Design review: a minibinder against a haloarchaeal DUF2470 domain-containing protein

The target was a DUF2470 domain-containing protein from Halobacteria, and the binder was a helical minibinder of 80 residues.

Target sequence: MTEQTTEGEYRVLESTRDRAEWLLLDVESADPTYVAREGYDEPLQSAVDGVTAGNRLRAELVWDDGDPRFDDLEVIEETTVAFTRTREDLFGDAHGAWRDAEEAGQPMGSRVLVGQQGGQPVGVVYTFADQPGQRDLFEEFRDGVKPLEPLLERLTEAEDPPFAAFVVDHHDLPFLAVVLAFDRDGVLATTMRETYFGASLFDSGALDVDVAGGYEGDFDFDAPGGSGGHDHDHD
Starting binder sequence: MSVEEFIKKLEDFKKALEKGDASDKYAYKIVKDVEDFLKKNNLSEEEKKKLKELAEEIEEKNKNYDYDVAFLVFIIKNRI

In silico complex, binder last:
């Protein structure tokens, strides 16, 4: 009777230290816990296998010889999060958000992303300027040192999950982009996956869809007359 | 939490920034408190002005461009 249990809500990330673990960030405290992904009896093993990076879980954890394991879990939000470094050029609204922030002397910028068919918001891009002497922000988000949770929580004020979040670091640009698609399965999310995350497909046999290349004229991800953050375009 | 208590919390955070004592955990907690406070309260124009001024003061103390602080300031300025 010496096992401890805890109950909480967690944002899930891939563990960069061990592929046999999930990284759970407590949504209240941002405290990290690395939890085993394998070694469970059914039906718990199937539930653990169904978890995807970015999901929000309600879970009970138990500590077996100091190693945390799931005792129970429920996926309560099917939001996904994906991370990539790329040389593929970023879309115009990302460049625009960064440029607007730079001109204003701000290290962070944002723009609402608008669908091709007439201006309905489909997502938001945040940009975070690279700063000399700063830690690598891409790694800090990826490793759970800086949680994405505040961006996701802000989004739930106007949109219903599940979302898709994409953390995209371009090798040659002076900023990090975080794209939040309001519809996990919508056109923005699909385009982001195909353009920046489709490299896992066999060698070029896959269809590539360029986010910027699929649209001509005025960029569909930029609202008319809009610049700057989410609040500017909503109001 | 009252507006006065909330302002005090932000002022304490500003002082922690001045001393180099603002941890990532502390910044995260402040961000969550700001979001929660702004959801639950209707602010007068005078109160909004006061919070924007405080956010500017916090931003000014972020001389090393700590992104936790930049994000906090961004939320305040864009929510109000």
């Amino acid at each position: 009777m010496t096992e401890q249990t805890t109950e909480g809500e967690y944002r899930v990330l891939e563990s960069t230290r061990d592929r046999a673990e999930w990284l759970l960030l407590d949504v209240e405290s941002a405290d990290p816990t690395y939890v085993a992904r394998e070694g469970y009896d059914e039906p718990l093993q199937s539930a653990v296998d169904g978890v995807t990076a970015g999901n929000r879980l309600r879970a009970e954890l138990v500590w077996d010889d100091g190693d945390p394991r799931f005792d129970d879990l429920e996926v309560i939000e099917e939001t996904t999060v994906a991370f990539t470094r790329t040389r593929e050029d970023l879309f115009g609204d990302a460049h625009g958000a960064w440029r607007d922030a730079e001109e204003a002397g701000q290290p962070m910028g944002s723009r609402v992303l608008v669908g091709q068919q007439g201006g309905q918001p489909v997502g938001v891009v945040y940009t975070f300027a690279d700063q000399p002497g700063q830690r690598d922000l891409f790694e800090e988000f990826r490793d759970g040192v800086k949680p994405l949770e505040p961006l996701l929580e802000r989004l739930t004020e106007a949109e219903d999950p599940p979302f898709a979040a994409f953390v995209v670091d371009h090798h040659d640009l002076p900023f990090l982009a975080v794209v939040l698609a309001f519809d996990r399965d919508g056109v923005l999310a699909t385009t982001m996956r195909e353009t920046y995350f489709g490299a896992s497909l066999f060698d070029s046999g896959a269809l590539d869809v360029d986010v910027a290349g699929g649209y001509e004229g005025d960029f569909d991800f930029d609202a008319p007359g809009g610049s700057g953050g989410h609040d500017h375009d909503h109001d | 939490m009252s507006v006065e208590e909330f302002i005090k919390k932000l002022e304490d955070f500003k002082k922690a920034l001045e001393k180099g004592d603002a941890s990532d955990k502390y910044a995260y907690k402040i961000v969550k408190d700001v979001e929660d406070f702004l959801k639950k309260n209707n602010l007068s124009e005078e109160e909004k002005k006061k919070l924007k001024e405080l956010a500017e003061e916090i931003e000014e103390k972020n001389k090393n461009y700590d992104y936790d602080v930049a994000f906090l300031v961004f939320i305040i300025k864009n929510r109000i």

The structures and outcomes below were all computed, not measured, so any predicted effect on binding may turn out to be wrong.

The site on the target combined a greasy patch with a good deal of charge. Target residues M108, Y126 and F128 lay on strands, L137, F141, P150 and L151 on helices, and P107 and P147 in loops. Around them sat the target's acids D31, E28, E149, E153 and E157 and its bases K146 and R154. The binder met this surface with helix 2, helix 4 and the loop before helix 4. On helix 2, Y28 lay over target residues S29, A30, P147, E149 and P150, while D24 paired with R135 and K146. On helix 4, Y67 touched L137, D68 paired with K146, and F71 and F74 covered M108 and its neighbors.

The first mutant carried Y67H, near the start of helix 4. The verdict on Y67H was reduced binding, by prediction, and the parent sequence was kept. Y67 had rested against the target's L137, whereas H67 had no contact that could be modelled with confidence. Histidine is smaller and more polar than tyrosine, which probably made it a poorer partner for a leucine.

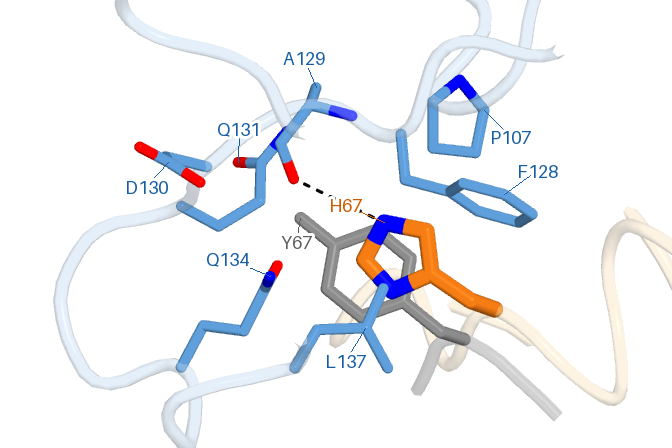
Close-up of Y67H, with the old side chain in gray, the new one in orange and target residues, including L137 and F128, in blue. Throughout, dashed lines are the polar contacts of just the one model drawn; the text follows the consensus of the predictions, so the two can differ.

The next mutant combined F74H and R79Y, both on helix 4. The outcome of the pair was a complex predicted to be more stable, and both substitutions passed into the parent sequence. F74 had covered M108, S110 and Y126 of the target; H74 kept M108 and formed a hydrogen bond to S110. R79 had paired with E157 but sat close to the like-charged R154, and Y79 lay against R154 instead. Relief of that repulsion may have helped, but the two substitutions were never separated, so neither can take the credit.

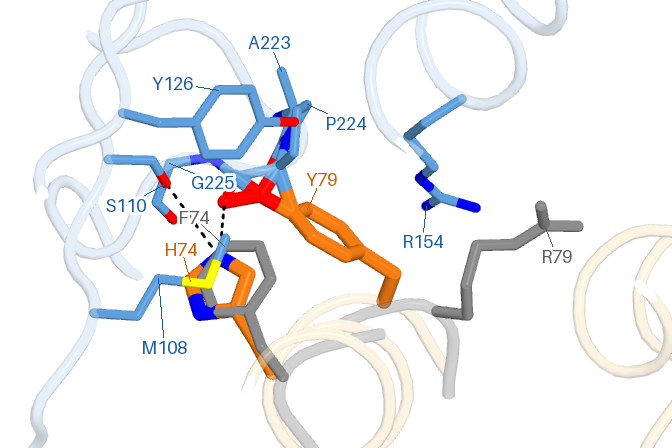
Close-up of F74H and R79Y, with target residues M108, S110, Y126 and R154 among those drawn.

Y65R changed the loop leading into helix 4. The Y65R variant's predicted binding to the target paralleled that of the parent sequence, which stayed in place. Y65 had touched the target's P107, Q131 and Q134. R65 held on to P107 and Q131, adding a hydrogen bond to Q131, but lost Q134. A long polar side chain seems able to stand in for the tyrosine beside these glutamines.

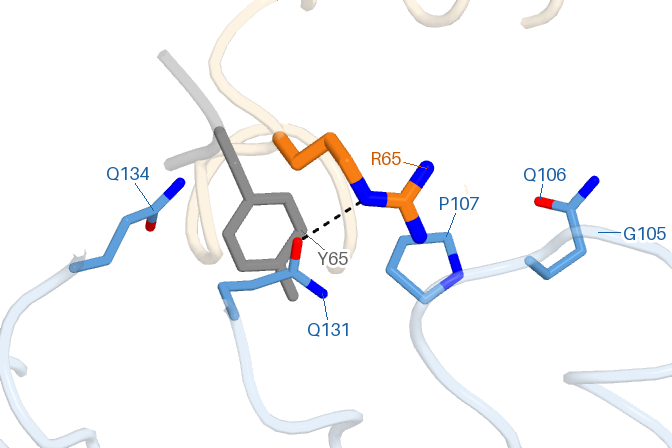
Close-up of Y65R, with target residues P107, Q131 and Q134 among those drawn.

D24L was made near the start of helix 2. The verdict on D24L was binding reduced by a large margin, as predicted, and it was not carried forward. D24 had formed a salt bridge with the target's K146; L24 had no reliably modelled contact. Leucine has no charge to offer a lysine, which is the likeliest reason for the loss.

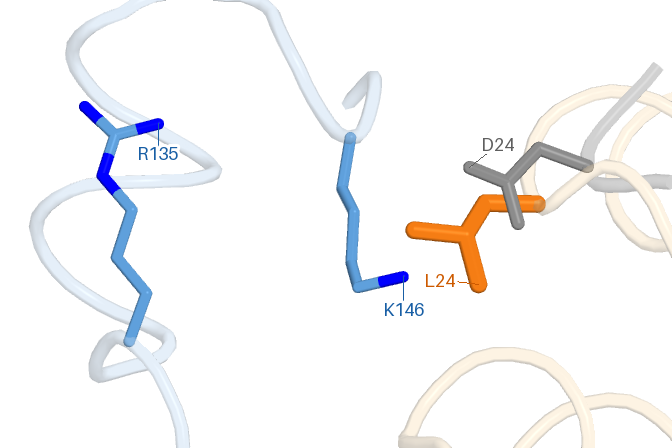
Close-up of D24L, with target residues R135 and K146.

K32H sat two turns further along helix 2. The outcome of K32H was a complex of essentially unchanged predicted stability, so K32 remained. The lysine had bonded to the backbone of V27 on the target, lain against E28 and paired with E153. H32 made hydrogen bonds to both E28 and E153. Contact between Y67 and the target's F141 and K146 disappeared in this model. Histidine's polarity probably let it keep company with the two acids.

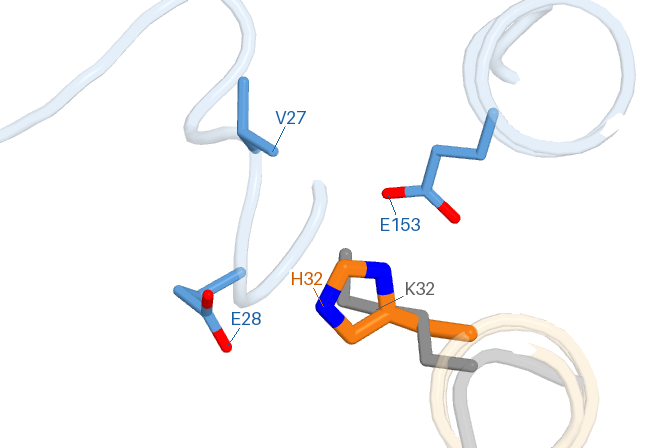
Close-up of K32H, with target residues V27, E28 and E153.

D24G returned to the start of helix 2. The D24G variant's predicted binding fell far below that of the parent sequence, which was retained. Glycine has no side chain with which to replace the salt bridge to the target's K146, and no contact was modelled with confidence for G24. As with leucine at this position, the missing negative charge is the plausible cause.

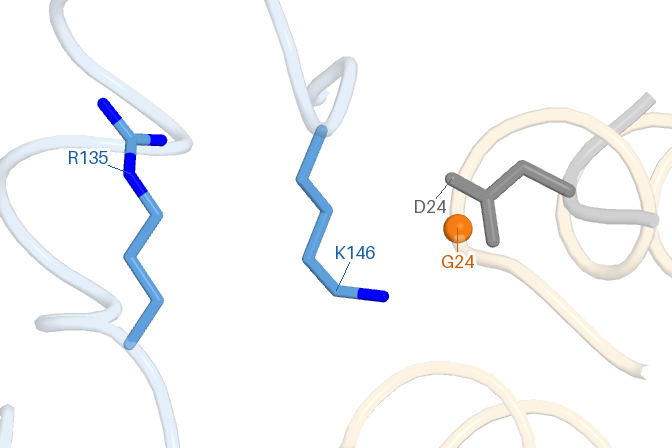
Close-up of D24G, with target residues R135 and K146.

A70I placed a larger side chain on helix 4. The verdict on A70I was improved binding, by prediction, and I70 joined the parent sequence. A70 had only grazed the target's P107 and M108, while I70 made full contact with both. The extra nonpolar bulk probably covered this greasy spot better. Elsewhere, E35 lost its salt bridge with R154 and Y65 its contact with P107, neither of which prevented the predicted gain.

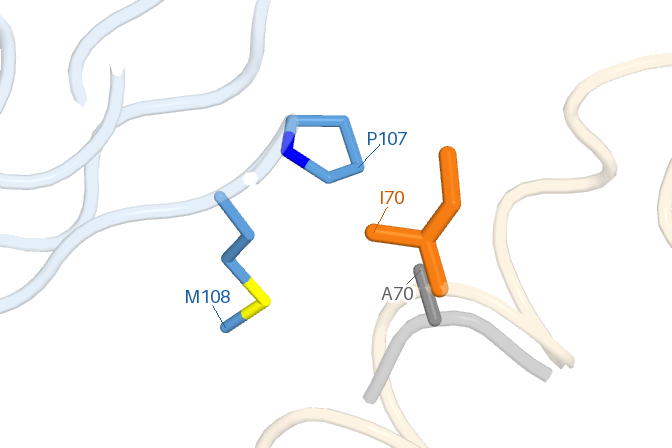
Close-up of A70I, with target residues P107 and M108.

I70Y then tested an aromatic residue at the same position. The outcome of I70Y was a complex predicted to be less stable, and the isoleucine stayed. Y70 still touched the target's P107 but exchanged M108 for Q131. Tyrosine is bulkier than isoleucine and carries a polar hydroxyl, so it may simply have suited the methionine less well. A new contact between F71 and the target's Y126 did not make up for it.

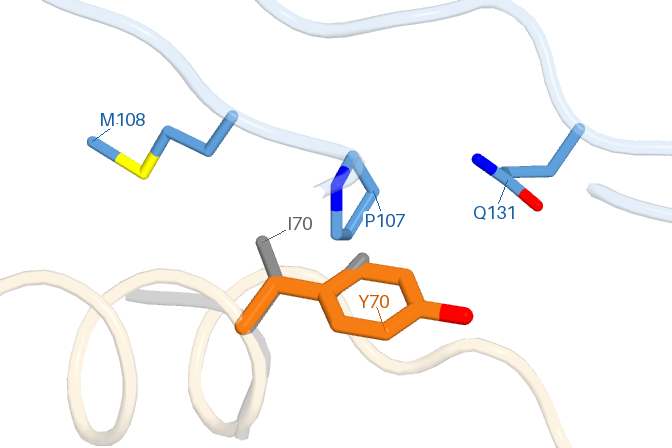
Close-up of I70Y, with target residues P107, M108 and Q131.

D68L replaced an acid on helix 4 with a nonpolar residue. The D68L variant's predicted binding surpassed that of the parent sequence by a wide margin, and L68 was carried forward. D68 had formed a salt bridge with the target's K146. L68 gave that up and only skimmed P147 and P150, while Y67 gained a hydrogen bond to the backbone of P147 and Y28 a contact with E28. A nonpolar side chain may suit the two prolines better, but such light contacts do not account for so large an effect.

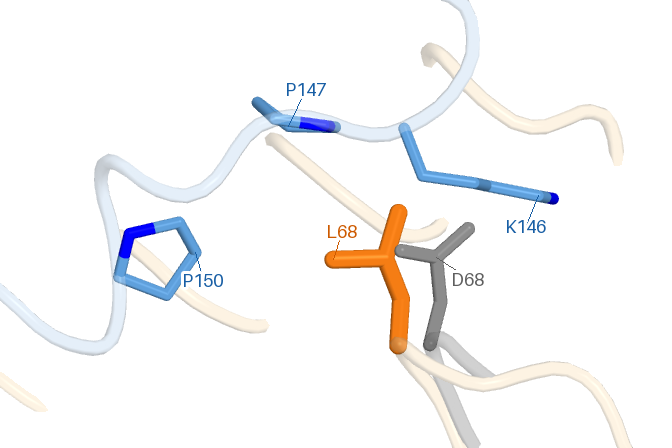
Close-up of D68L, with target residues K146, P147 and P150.

Y28N altered the large aromatic in the middle of the helix 2 contact. The verdict on Y28N was reduced binding, again a prediction, and Y28 was kept. The tyrosine had bonded to the backbone of V27 and covered E28, S29, A30, P147 and P150 of the target. N28 merely brushed E28 and P150, and the neighboring salt bridge between K25 and the target's D31 was lost too. Asparagine is probably too small to cover the same surface.

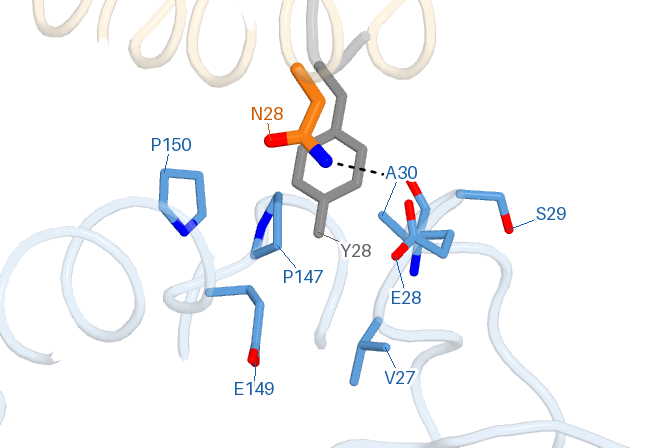
Close-up of Y28N, with target residues V27, E28, S29, A30, P147, E149 and P150.

The following mutant paired N64S with Y65L in the loop before helix 4. The outcome of the pair was a complex predicted to be about as stable as before, and neither substitution was adopted. S64 kept the hydrogen bond that the binder's backbone made to the target's Q134 at this position. Y65 had touched Q131 and Q134; L65 kept only Q131. The preserved backbone bond may have helped hold the level, though the pair cannot show what each change did alone.

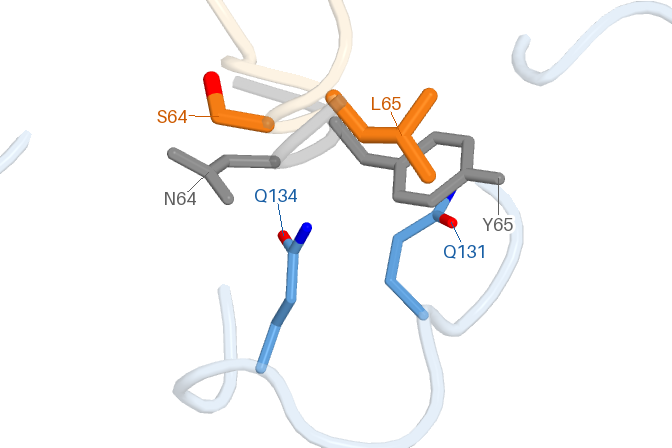
Close-up of N64S and Y65L, with target residues Q131 and Q134.

E59Q removed a charge from helix 3. The E59Q variant's predicted binding matched that of the parent sequence, and E59 remained. The glutamate had only skimmed the target's Q106 and P107, and Q59 only skimmed P107. With so little contact on either side, the loss of charge probably had little to act on.

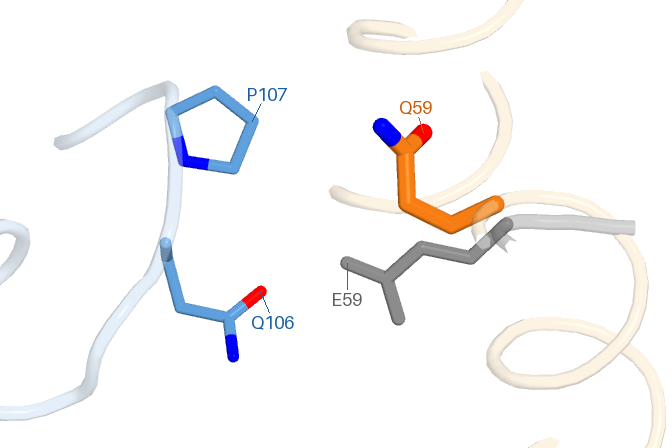
Close-up of E59Q, with target residues Q106 and P107.

K29Q removed a charge from helix 2, beside Y28. The verdict on K29Q was unchanged binding, as far as prediction can tell, so it was set aside. K29 had no steady contact with the target, and Q29 only grazed E28. The position appears to lie at the margin of the interface.

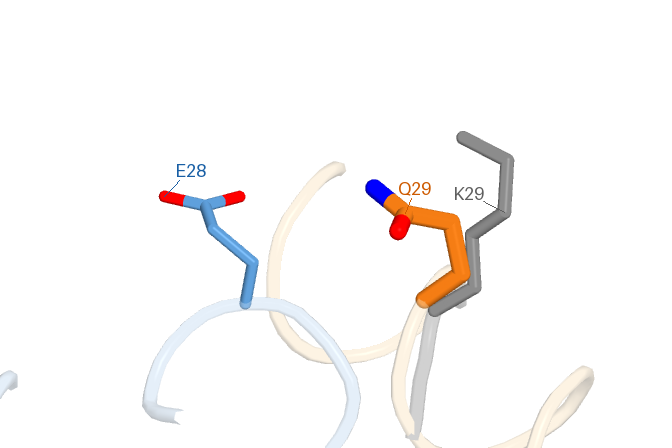
Close-up of K29Q, with target residue E28.

E35Q neutralized an acid further along helix 2. The outcome of E35Q was a complex predicted to be more stable, and Q35 entered the parent sequence. E35 had paired with the target's R154. Q35 lost that salt bridge, but bonded to the backbone of P150 and lay against E153. An uncharged side chain is likely to be more comfortable beside that glutamate than another acid would be.

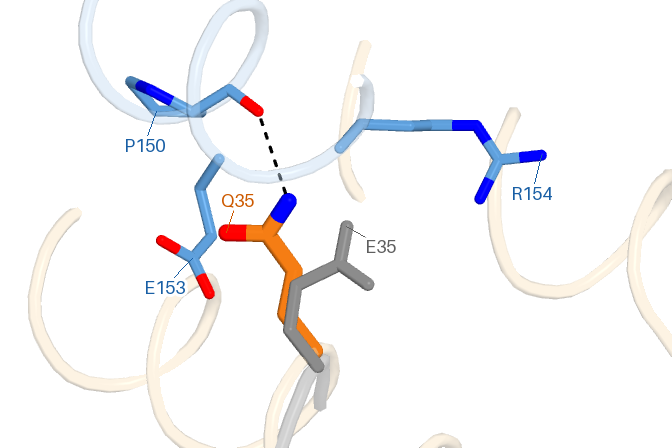
Close-up of E35Q, with target residues P150, E153 and R154.

E56K reversed a charge on helix 3. The E56K variant's predicted binding was on a par with that of the parent sequence, which did not change. Neither E56 nor K56 had a steady contact with the target, so the side chain was probably too remote to matter.

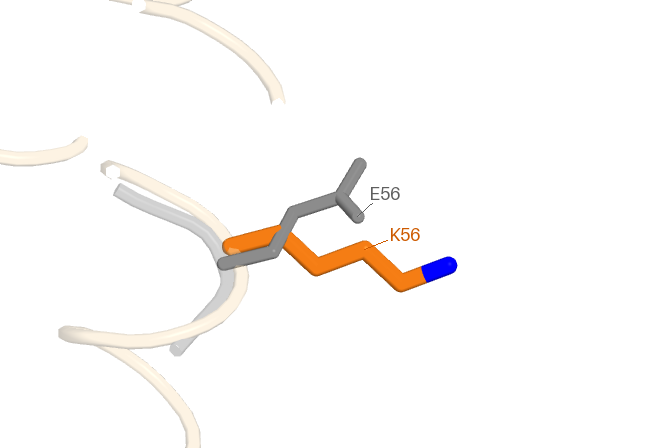
Close-up of E56K, where no target residue is close enough to be drawn.

K77L put a nonpolar residue near the end of helix 4. The verdict on K77L was unchanged binding, by prediction, and K77 was kept. The lysine had made no steady contact, and L77 only brushed the target's Q106. Y79 lost its contact with R154 in this model, without a clear predicted cost.

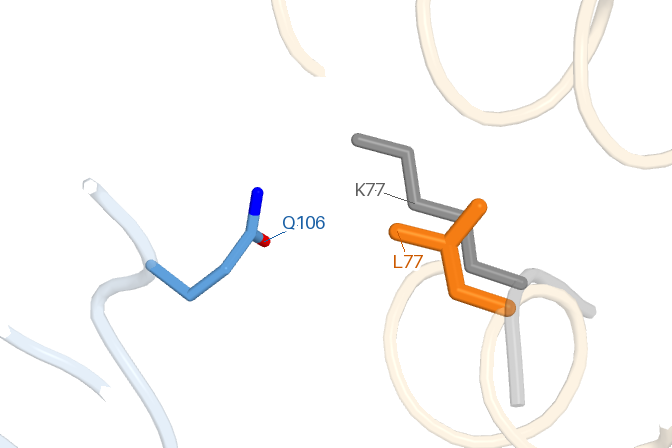
Close-up of K77L, with target residue Q106.

E59Q was tried again, now with Q35 in the parent sequence. The outcome of E59Q was once more a complex of much the same predicted stability, and E59 stayed. Glutamate and glutamine alike only skimmed the target's P107, which again suggests a position with little influence.

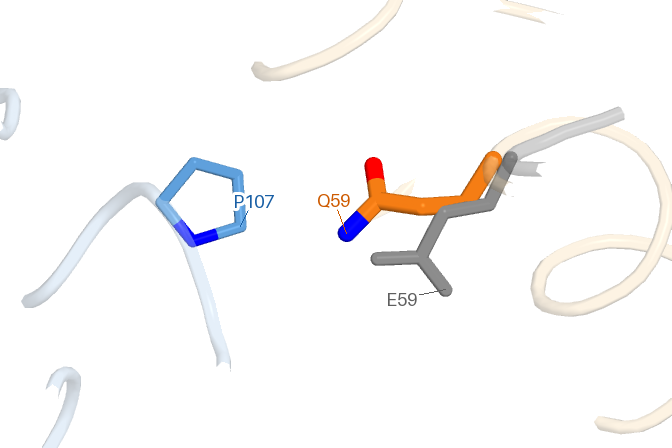
Close-up of E59Q in the later parent sequence, with target residue P107.

The best design was therefore the parent sequence carrying E35Q, D68L, A70I, F74H and R79Y, and it was predicted to bind far better than the starting binder.

Final binder sequence: MSVEEFIKKLEDFKKALEKGDASDKYAYKIVKDVQDFLKKNNLSEEEKKKLKELAEEIEEKNKNYDYLVIFLVHIIKNYI

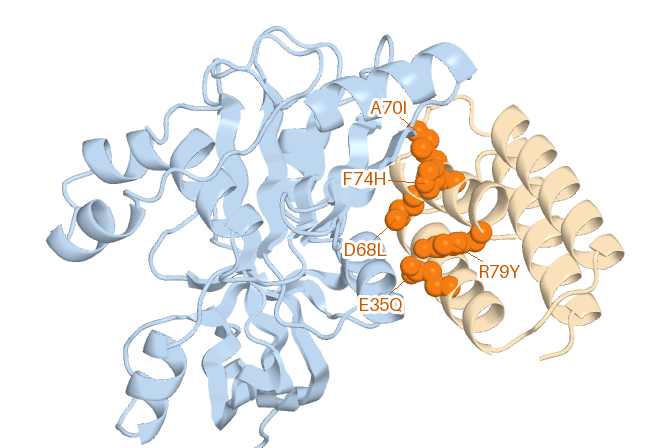
The whole final complex, with the target in pale blue, the binder in pale orange and the side chains that differ from the start as orange spheres.

What this target wants, as far as the predictions favor anything, is a binder that matches its greasy patch and places its charges selectively. Position 24 should keep an acid facing the target's K146, since both leucine and glycine were predicted to be very costly there. That does not make every acid near K146 useful: at position 68, leucine was strongly preferred to aspartate, for reasons the contacts only partly show. Position 28 calls for a broad aromatic that can cover S29, A30, P147 and P150, and asparagine fell short. Position 67 also favored tyrosine over histidine, and in the final model Y67 reached F128, L137, F141 and K146. Position 70 needs a nonpolar side chain of moderate size against P107 and M108, with isoleucine ahead of both alanine and tyrosine. Position 35, close to E153, did better with neutral glutamine than with glutamate.

Histidine at 74 with tyrosine at 79 was favored as a pair, so the value of each alone remains open. Position 65 looked tolerant, accepting arginine alone and leucine alongside N64S, and position 32 accepted histidine in place of lysine. Substitutions at 29, 56, 59 and 77, where contact was slight or absent, made no clear difference and are unlikely places to look for gains. The changes to avoid are those that strip the charge from D24, shrink Y28, or trade Y67 for a smaller, more polar ring.